The surface this nanobody covers on its target, a DUF2188 domain-containing protein from Alphaproteobacteria, is a patch of strands and adjoining loops where nonpolar side chains lie among several arginines. All structures and effects on binding described here come from computer prediction, not from experiment.

Target sequence: MPRFEIIYSDEPTSRALSSDSVVARNRIDAADKAMAGLKYAQLQNGAKCYRVIDGHGMVVTRGPKDAARVDT

Starting binder: QVQLQESGGGLVQAGGSLRLSCAASAALSNFETVGWYRQAPGKERAAAAAAVGDNFTIAADSVKGRFTISRDNAKNTVYLQMNSLKPEDTAVYYCAAQDRYDYDTVYWGQGTQVTVSS

Backbone model:
């Protein structure tokens, strides 16, 4: 199963406050794990958002879905 | 359309160093990820090192401790410092940048050849 990196932050694209490495079946499974891990990150450093990063360093998912959007 | 221009490749002896540059036609703040990807003959293209957001980096295990990614925002340029080069680092190196706002959009450079002789 592929490995994903998860970064937790205050805002959807802001600097990482903490990170985690997870093994997941796909990006959807990784997002579920990121949502669970966000609870711990929020308690530890106040993070509100996550980004799921694949093995190429590319962001493949952001959340939670209702987090502040980055519009341009 | 964003353009990425790589430079700094070449021929170097094992143990040597090179610095690759990737000049972007737009400010680096437009990108979520900027990274270096390499393809050796007969192999699939794979990530060497990438910078995600402002302060997170990913590197392949085979290059950890030897390759360092950095940026110069004033020049819209990302660098890959490659130290202690080995023959197995021989590949075409590509710069790629992921759009910060549309993460499905990825821009690619043309590639620069790095050849490490024994």
């Amino acid at each position: 199963m592929p490995r994903f990196e998860i970064i937790y932050s205050d805002e959807p694209t802001s600097r990482a406050l903490s990170s985690d490495s997870v093994v997941a079946r796909n990006r959807i499974d990784a997002a579920d794990k990121a949502m669970a891990g966000l609870k711990y990150a929020q308690l530890q450093n106040g993070a509100k958002c996550y980004r799921v990063i694949d093995g190429h360093g590319m962001v493949v998912t952001r959340g939670p879905k209702d987090a502040a959007r980055v519009d341009t | 359309q964003v353009q990425l221009q790589e430079s700094g490749g070449g021929l170097v002896q094992a143990g040597g160093s090179l610095r690759l540059s990737c000049a972007a036609s737009a400010a680096l703040s437009n990108f979520e990820t900027v990274g270096w990807y390499r393809q050796a003959p007969g192999k699939e293209r794979a990530a060497a090192a990438a910078a995600v957001g402002d302060n997170f980096t990913i590197a392949a295990d085979s290059v950890k401790g030897r390759f360092t990614i950095s940026r110069d925002n004033a020049k819209n340029t990302v660098y890959l410092q490659m130290n202690s080069l080995k023959p197995e680092d021989t590949a075409v190196y590509y710069c790629a940048a992921q759009d910060r706002y549309d993460y499905d959009t990825v821009y690619w450079g043309q590639g620069t050849q790095v050849t490490v002789s024994s």

Residues are numbered sequentially along each chain, without an antibody numbering scheme. The binder's CDR1 and CDR3 loops meet the target around Met58 and Val59, its framework touches target His56, and CDR2 reaches toward target Ile7 and Arg15. Each mutant is built from and compared with the incumbent, the best design so far.

Problem. Is p.Thr33Asp + p.Ala96Ile + p.Arg100Lys + p.Tyr101Ser likely to make the binder stickier?

Solution. No, likely far less sticky, and the model cannot place it reliably. In the incumbent, CDR1 Thr33 hydrogen-bonds to the backbone of target Gly57 and rests on target Met58, while CDR3 Arg100 holds target Thr13. A carboxylate may suit that methionine poorly, but no single mutation can be blamed.

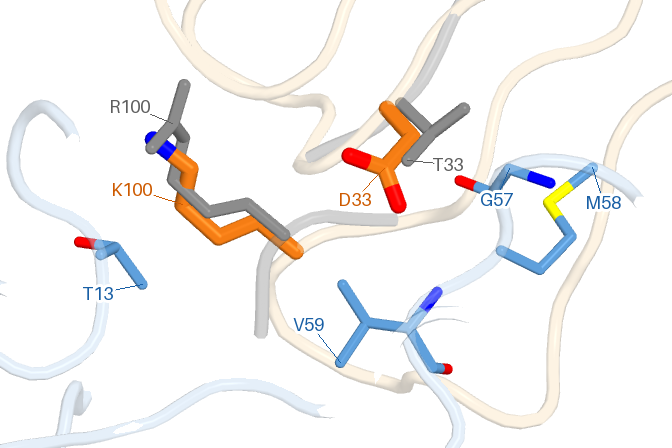
Binder p.Thr33Asp + p.Arg100Lys laid onto the incumbent's pose near target Thr13, Gly57 and Met58, with old side chains gray, new ones orange and target residues blue. Dashes in these pictures mark polar contacts in a single prediction; the description keeps to bonds found in a majority of the models.

Problem. Is p.Asn30Asp + p.Asn55Asp + p.Phe56Tyr expected to keep, gain or lose binding?

Solution. It is likely to lose binding. In CDR2, Tyr56 hydrogen-bonds to target Glu5 but gives up the phenylalanine's contact with target Ile53. Asp55 loses the asparagine's hydrogen bond to the backbone of target Ala16, plausibly because its side chain cannot donate one. Binder position 30 makes no lasting contact either way.

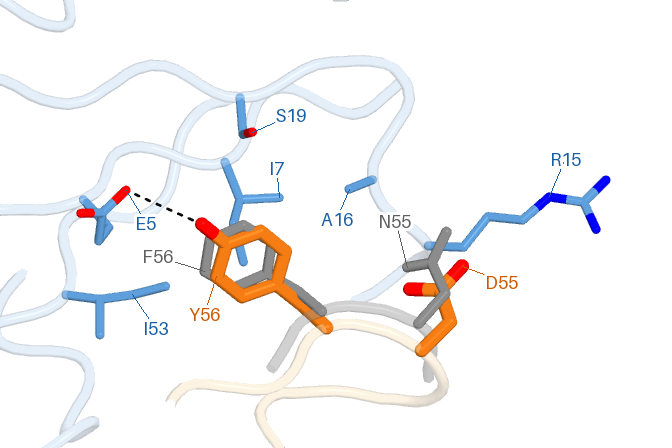
Binder p.Asn55Asp + p.Phe56Tyr with target Glu5, Ala16 and Ile53.

Problem. Is predicted binding better after p.Asp54Tyr + p.Asn55Asp + p.Phe56Ile + p.Ile58Thr, or not?

Solution. It is predicted to be worse. Binder Tyr54 adds contact with target Ser14, and Asp55 trades the Ala16 backbone bond for a salt bridge to target Arg15. However, where the binder's Phe56 spanned target Glu5, Ile7, Ser19 and Ile53, isoleucine reaches only Ile7, and binder Thr58 draws back from target Gly57. The lost packing may outweigh the gains.

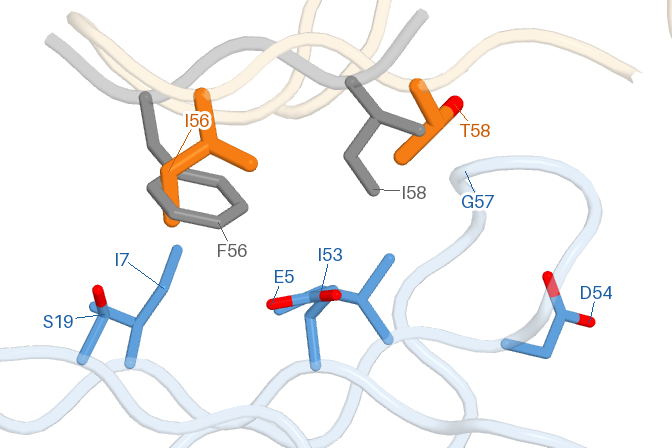
Binder p.Phe56Ile + p.Ile58Thr with target Ile7, Ile53 and Gly57.

Problem. How would p.Gln98Leu change the interaction?

Solution. It would be expected to weaken it. Like the CDR3 glutamine, leucine lies against target Met58 and Val59, but it cannot hydrogen-bond to the Val59 backbone. Binder Thr33 also loses touch with target Met58. Even amid nonpolar side chains, an exposed backbone seems to need a polar partner.

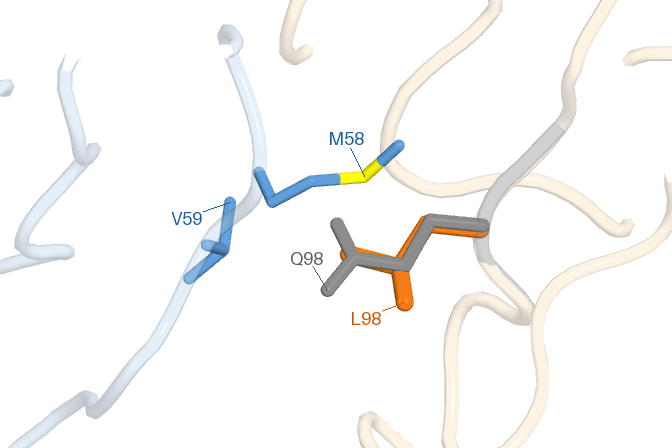
Binder p.Gln98Leu with target Met58 and Val59.

Problem. Is p.Tyr103Gly likely to make the binder stickier?

Solution. No, binding is likely about unchanged, and the incumbent stays. The CDR3 tyrosine leans on target Val60 and Arg62, whereas glycine makes no stable contact. That ring apparently contributes little overall.

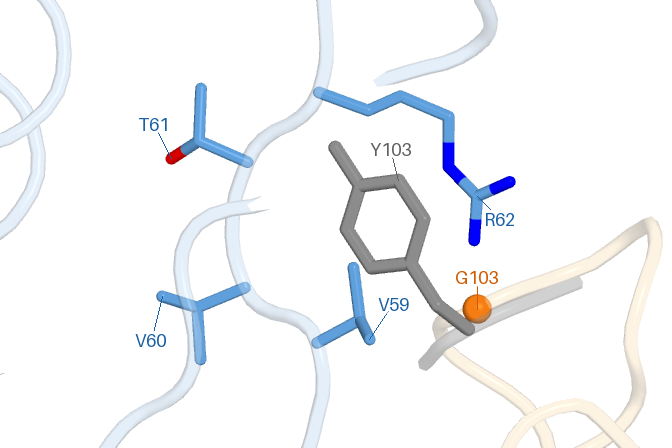
Binder p.Tyr103Gly with target Val60 and Arg62.

Problem. Should p.Gly53Ile + p.Asn55Arg + p.Phe56Leu keep, gain or lose binding?

Solution. A large loss is predicted, with no trustworthy docked structure. Isoleucine adds bulk where the binder's Gly53 grazed target Arg51, arginine brings like charge toward target Arg15, and leucine removes the ring that covered target Ile7 and Ile53. Any of these CDR2 changes could contribute.

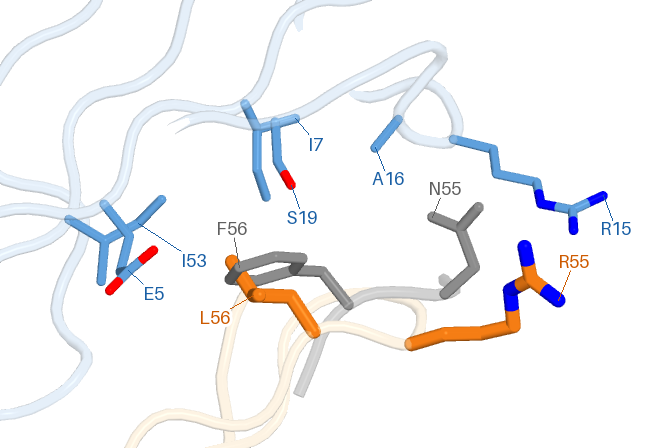
Binder p.Asn55Arg + p.Phe56Leu with target Ile7, Arg15 and Ile53.

Problem. Does p.Glu32Thr + p.Thr33Leu + p.Phe56Ile + p.Tyr103Met improve predicted binding, or not?

Solution. It makes predicted binding much worse, and the binder's position becomes uncertain. Threonine cannot reproduce the salt bridge from CDR1 Glu32 to target Arg51, leucine lacks the hydroxyl of binder Thr33, and the Phe56 ring is gone again. Those losses seem likelier causes than replacing the dispensable Tyr103.

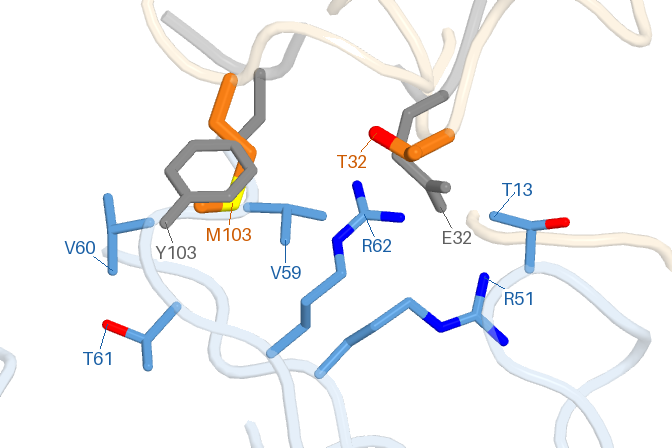
Binder p.Glu32Thr + p.Tyr103Met with target Arg51, Val59 and Arg62.

Problem. What would p.Ile58Met do to the interaction?

Solution. It is predicted to strengthen it, and this mutant becomes the incumbent. The CDR2 isoleucine touched only target Gly57, while methionine also reaches target Glu5 and Gly55. A longer, unbranched side chain probably follows this surface more closely.

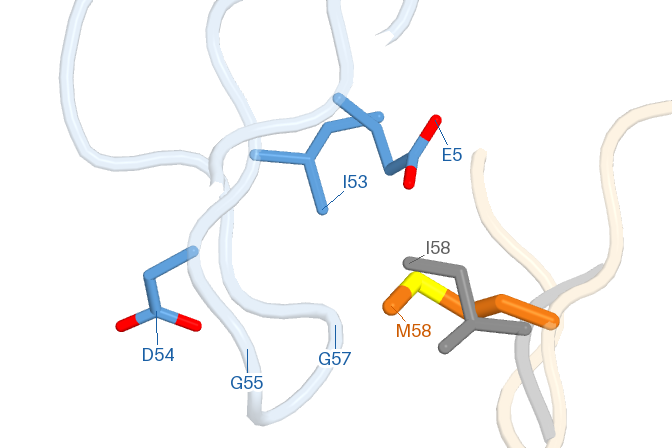
Binder p.Ile58Met with target Glu5, Gly55 and Gly57.

Problem. Is p.Phe56Arg likely to give a stickier binder?

Solution. No, likely a far less sticky one. Arginine forms a salt bridge with target Glu5 but abandons the ring's packing on target Ile7, Ser19 and Ile53. Neighboring binder Asn55 also lets go of target Ala16. This lone mutation suggests that pairing charges cannot replace covering the nonpolar patch.

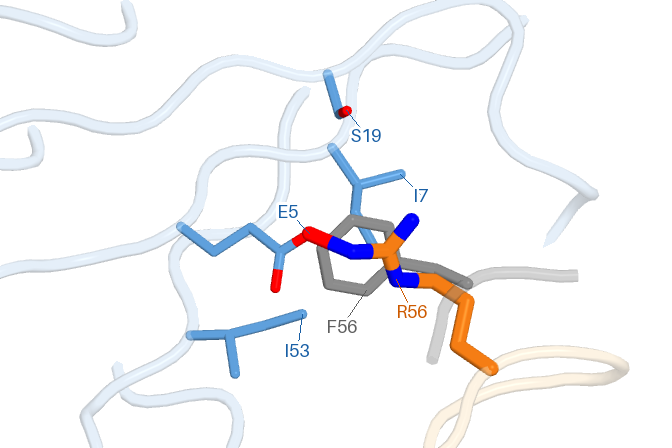
Binder p.Phe56Arg with target Glu5, Ile7, Ser19 and Ile53.

Problem. Is p.Glu32Arg expected to keep, gain or lose binding?

Solution. It is likely to lose a great deal, and no dependable pose emerges. The binder's glutamate paired with target Arg51 and lay against target Val59. Reversing its charge presumably turns attraction into repulsion.

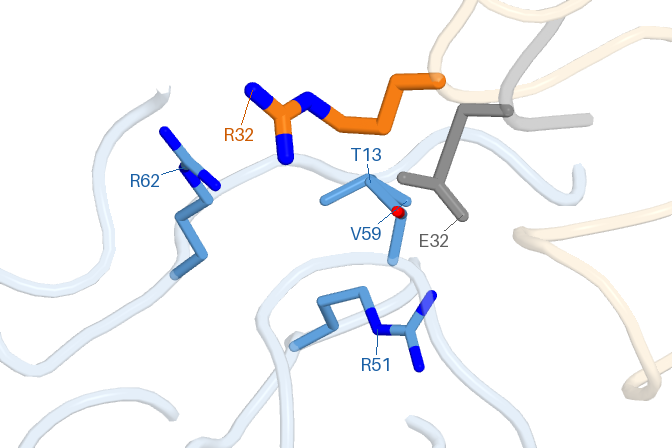
Binder p.Glu32Arg with target Arg51 and Val59.

Problem. Is modelled binding better after p.Gly53Asp + p.Asn55Ser + p.Tyr103Arg, or not?

Solution. It is modelled as far worse. Binder Asp53 gains a salt bridge to target Arg51, and Ser55 keeps the bond to the target's Ala16 backbone, though with less packing. Binder Arg103 sits close to target Arg62, to which the incumbent's tyrosine hydrogen-bonds. Repulsion there, or strain from replacing a loop glycine, might explain the drop.

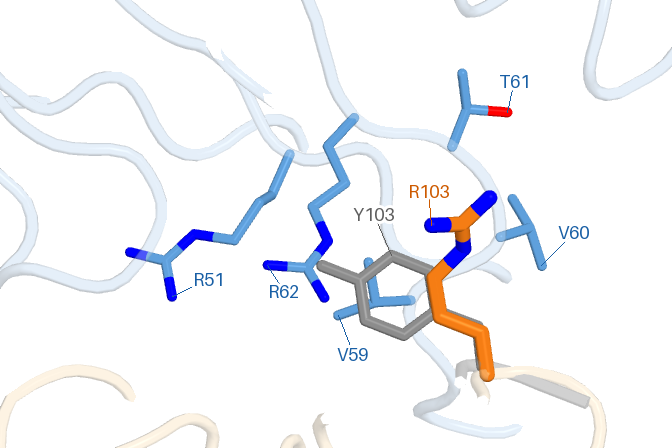
Binder p.Tyr103Arg with target Val59 and Arg62.

Problem. How would p.Ala50Ser + p.Asp54Glu + p.Ala96Val + p.Tyr101Phe change the interaction?

Solution. It would be expected to strengthen it, so all these mutations pass into the new incumbent. CDR3 Val96 presses on target Met58, which alanine only brushed, and the binder's own Met58 now reaches target Ile53. Binder Glu54 still lies against target Arg15, while Ser50 and Phe101 remain marginal, like their predecessors. Closer packing may help, but the credit belongs to the set.

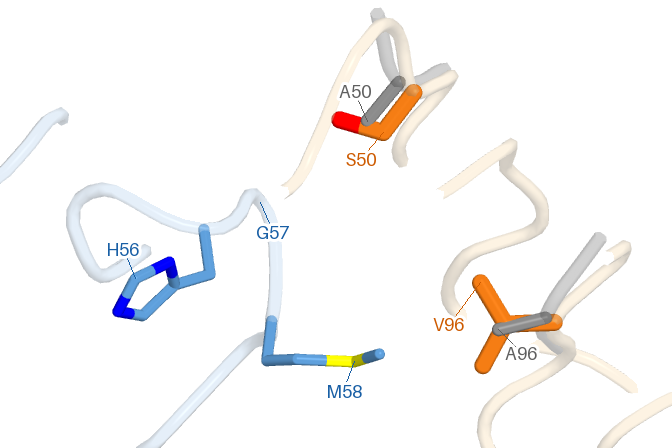
Binder p.Ala50Ser + p.Ala96Val with target His56, Gly57 and Met58.

Problem. Is p.Thr33Phe + p.Val52Phe + p.Phe56Lys + p.Tyr103Arg likely to make the binder stickier?

Solution. No, likely much less sticky. The new rings spread over target Ile7, Ile53 and His56 through Val59, but the binder's backbone bonds to target Gly57 and Ala16 disappear. Binder Lys56 pairs with target Glu5 while leaving Ile7 and Ser19, and binder Arg103 approaches the like-charged target Arg27. Extra bulk seems unable to offset these changes.

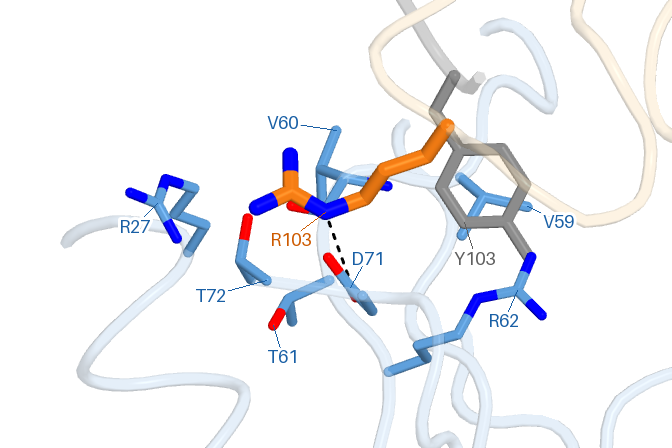
Binder p.Tyr103Arg with target Arg27, Val59, Val60 and Thr61.

Problem. Would p.Ser50Ala + p.Arg100Leu + p.Val106Ile keep, gain or lose binding?

Solution. It is likely to lose binding. In CDR3, Leu100 touches target Thr13 without the arginine's hydrogen bond to it, and Ile106 closes on target Met58. Binder Ala50 stays marginal. Elsewhere, binder Met58 leaves target Ile53 and binder Tyr103 leaves target Val59 and Arg62, while other contacts form. These mixed shifts identify no culprit.

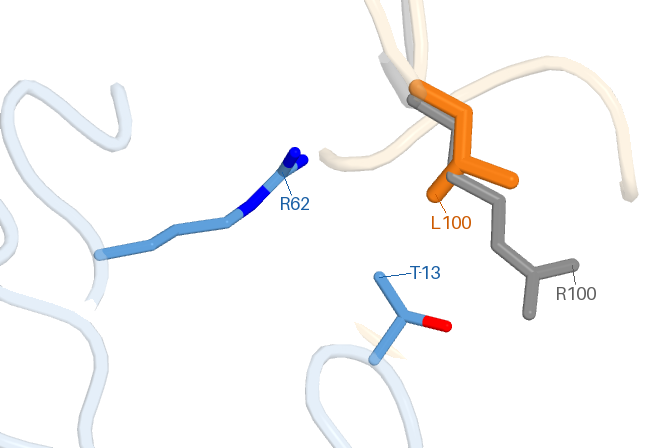
Binder p.Arg100Leu with target Thr13 and Arg62.

Problem. Is predicted binding better after p.Val96Ala + p.Arg100Leu + p.Phe101Arg, or not?

Solution. Yes, it is predicted to be better, and this mutant is the new incumbent. Binder Ala96 retreats from target Met58, Leu100 keeps touching target Thr13, and Arg101 finds no regular partner. Framework Tyr37 regains its packing against target His56. The contacts do not really explain the gain, and since Leu100 appears in both a losing and a winning set, its own effect is unresolved.

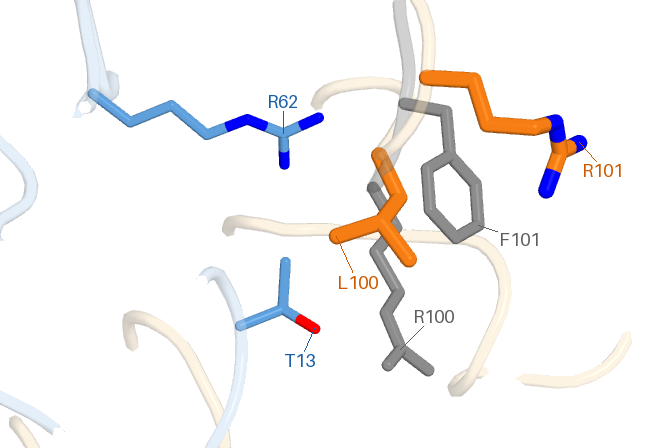
Binder p.Arg100Leu + p.Phe101Arg with target Thr13 and Arg62.

Problem. How would p.Asp104Tyr affect the interaction?

Solution. It is predicted to weaken it. Neither CDR3 residue contacts the target consistently, yet binder Thr33 loses its hold on target Gly57 and Met58, while binder Glu32 gains a salt bridge to target Arg62. The effect seems indirect, perhaps through loop shape or overall charge.

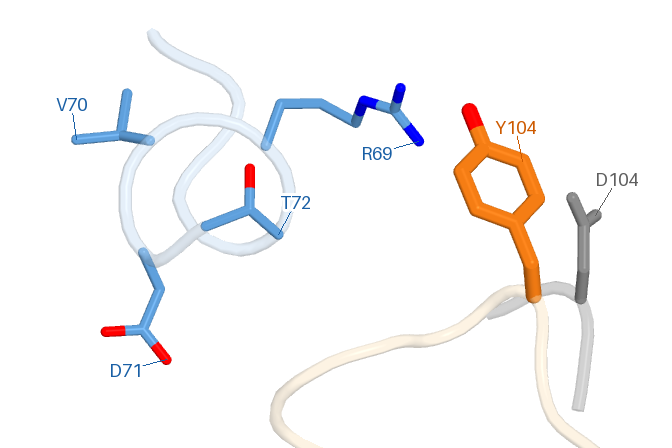
Binder p.Asp104Tyr with target Arg69 through Thr72.

Problem. Is p.Asn55Glu likely to make the binder stickier?

Solution. No, likely less sticky. Despite its complementary charge, glutamate only skims target Arg15 and loses the asparagine's packing and backbone bond at target Ala16. Binder Glu54 also leaves that arginine. As the aspartate mutants hinted, a compact hydrogen-bond donor seems to fit better than an acid.

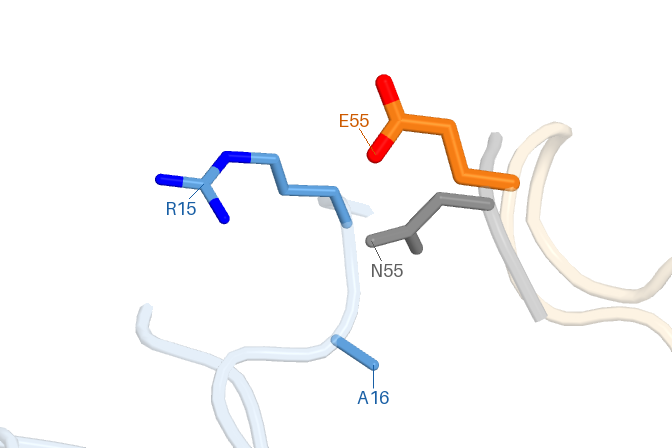
Binder p.Asn55Glu with target Arg15 and Ala16.

Problem. Is p.Leu100Phe expected to keep, gain or lose binding?

Solution. A loss is likely. Phenylalanine rests on target Thr13 as leucine did, and its backbone adds a hydrogen bond to target Arg62. Nothing in these contacts accounts for the decline.

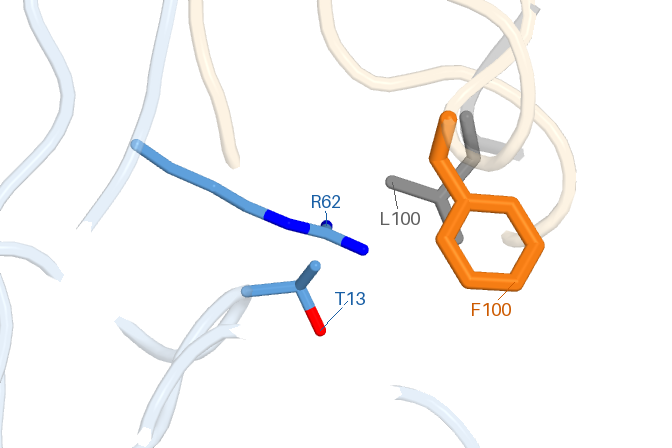
Binder p.Leu100Phe with target Thr13 and Arg62.

Problem. Is computed binding better after p.Asp104Asn, or not?

Solution. It is computed to be worse. Binder position 104 still has no lasting contact, although binder Glu32 and the Leu100 backbone now engage target Arg62. Both tyrosine and the similarly sized asparagine fare worse than aspartate, so its negative charge may matter, perhaps by complementing the arginine-rich surface from a distance.

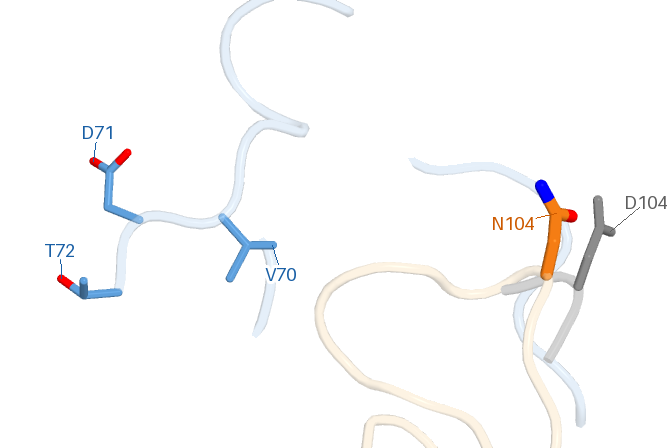
Binder p.Asp104Asn with target Val70, Asp71 and Thr72.

The best design overall carries p.Ala50Ser + p.Asp54Glu + p.Ile58Met + p.Arg100Leu + p.Tyr101Arg relative to the start. It is predicted to bind far better than the starting binder, through a confidently modelled interface.

Final binder: QVQLQESGGGLVQAGGSLRLSCAASAALSNFETVGWYRQAPGKERAAAASAVGENFTMAADSVKGRFTISRDNAKNTVYLQMNSLKPEDTAVYYCAAQDLRDYDTVYWGQGTQVTVSS

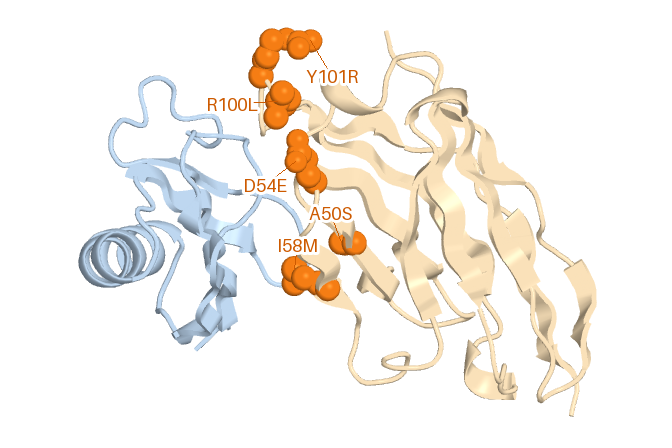
The whole final complex, with the target pale blue, the binder pale orange and side chains that differ from the start as orange spheres.

For this target, the predictions favor nonpolar coverage held in place by backbone hydrogen bonds and a well-placed acid. They favor phenylalanine at binder position 56, over target Ile7 and Ile53, with a flexible methionine nearby at binder position 58 and glutamate at binder position 32 facing target Arg51. Binder Asn55 and Gln98 supply polar partners for the backbones of target Ala16 and Val59. Binder Thr33 and Tyr37 do the same for target Gly57 and His56, though neither is tested alone. Binder Asp104 is worth keeping despite its lack of direct contact, and leucine is preferred to phenylalanine at position 100, whereas the Tyr103 ring appears optional.

The predictions argue against placing positive charge beside the target's arginines, trading the Phe56 ring or a backbone hydrogen bond for a salt bridge, and adding hydrophobic bulk where the target's backbone needs a polar partner.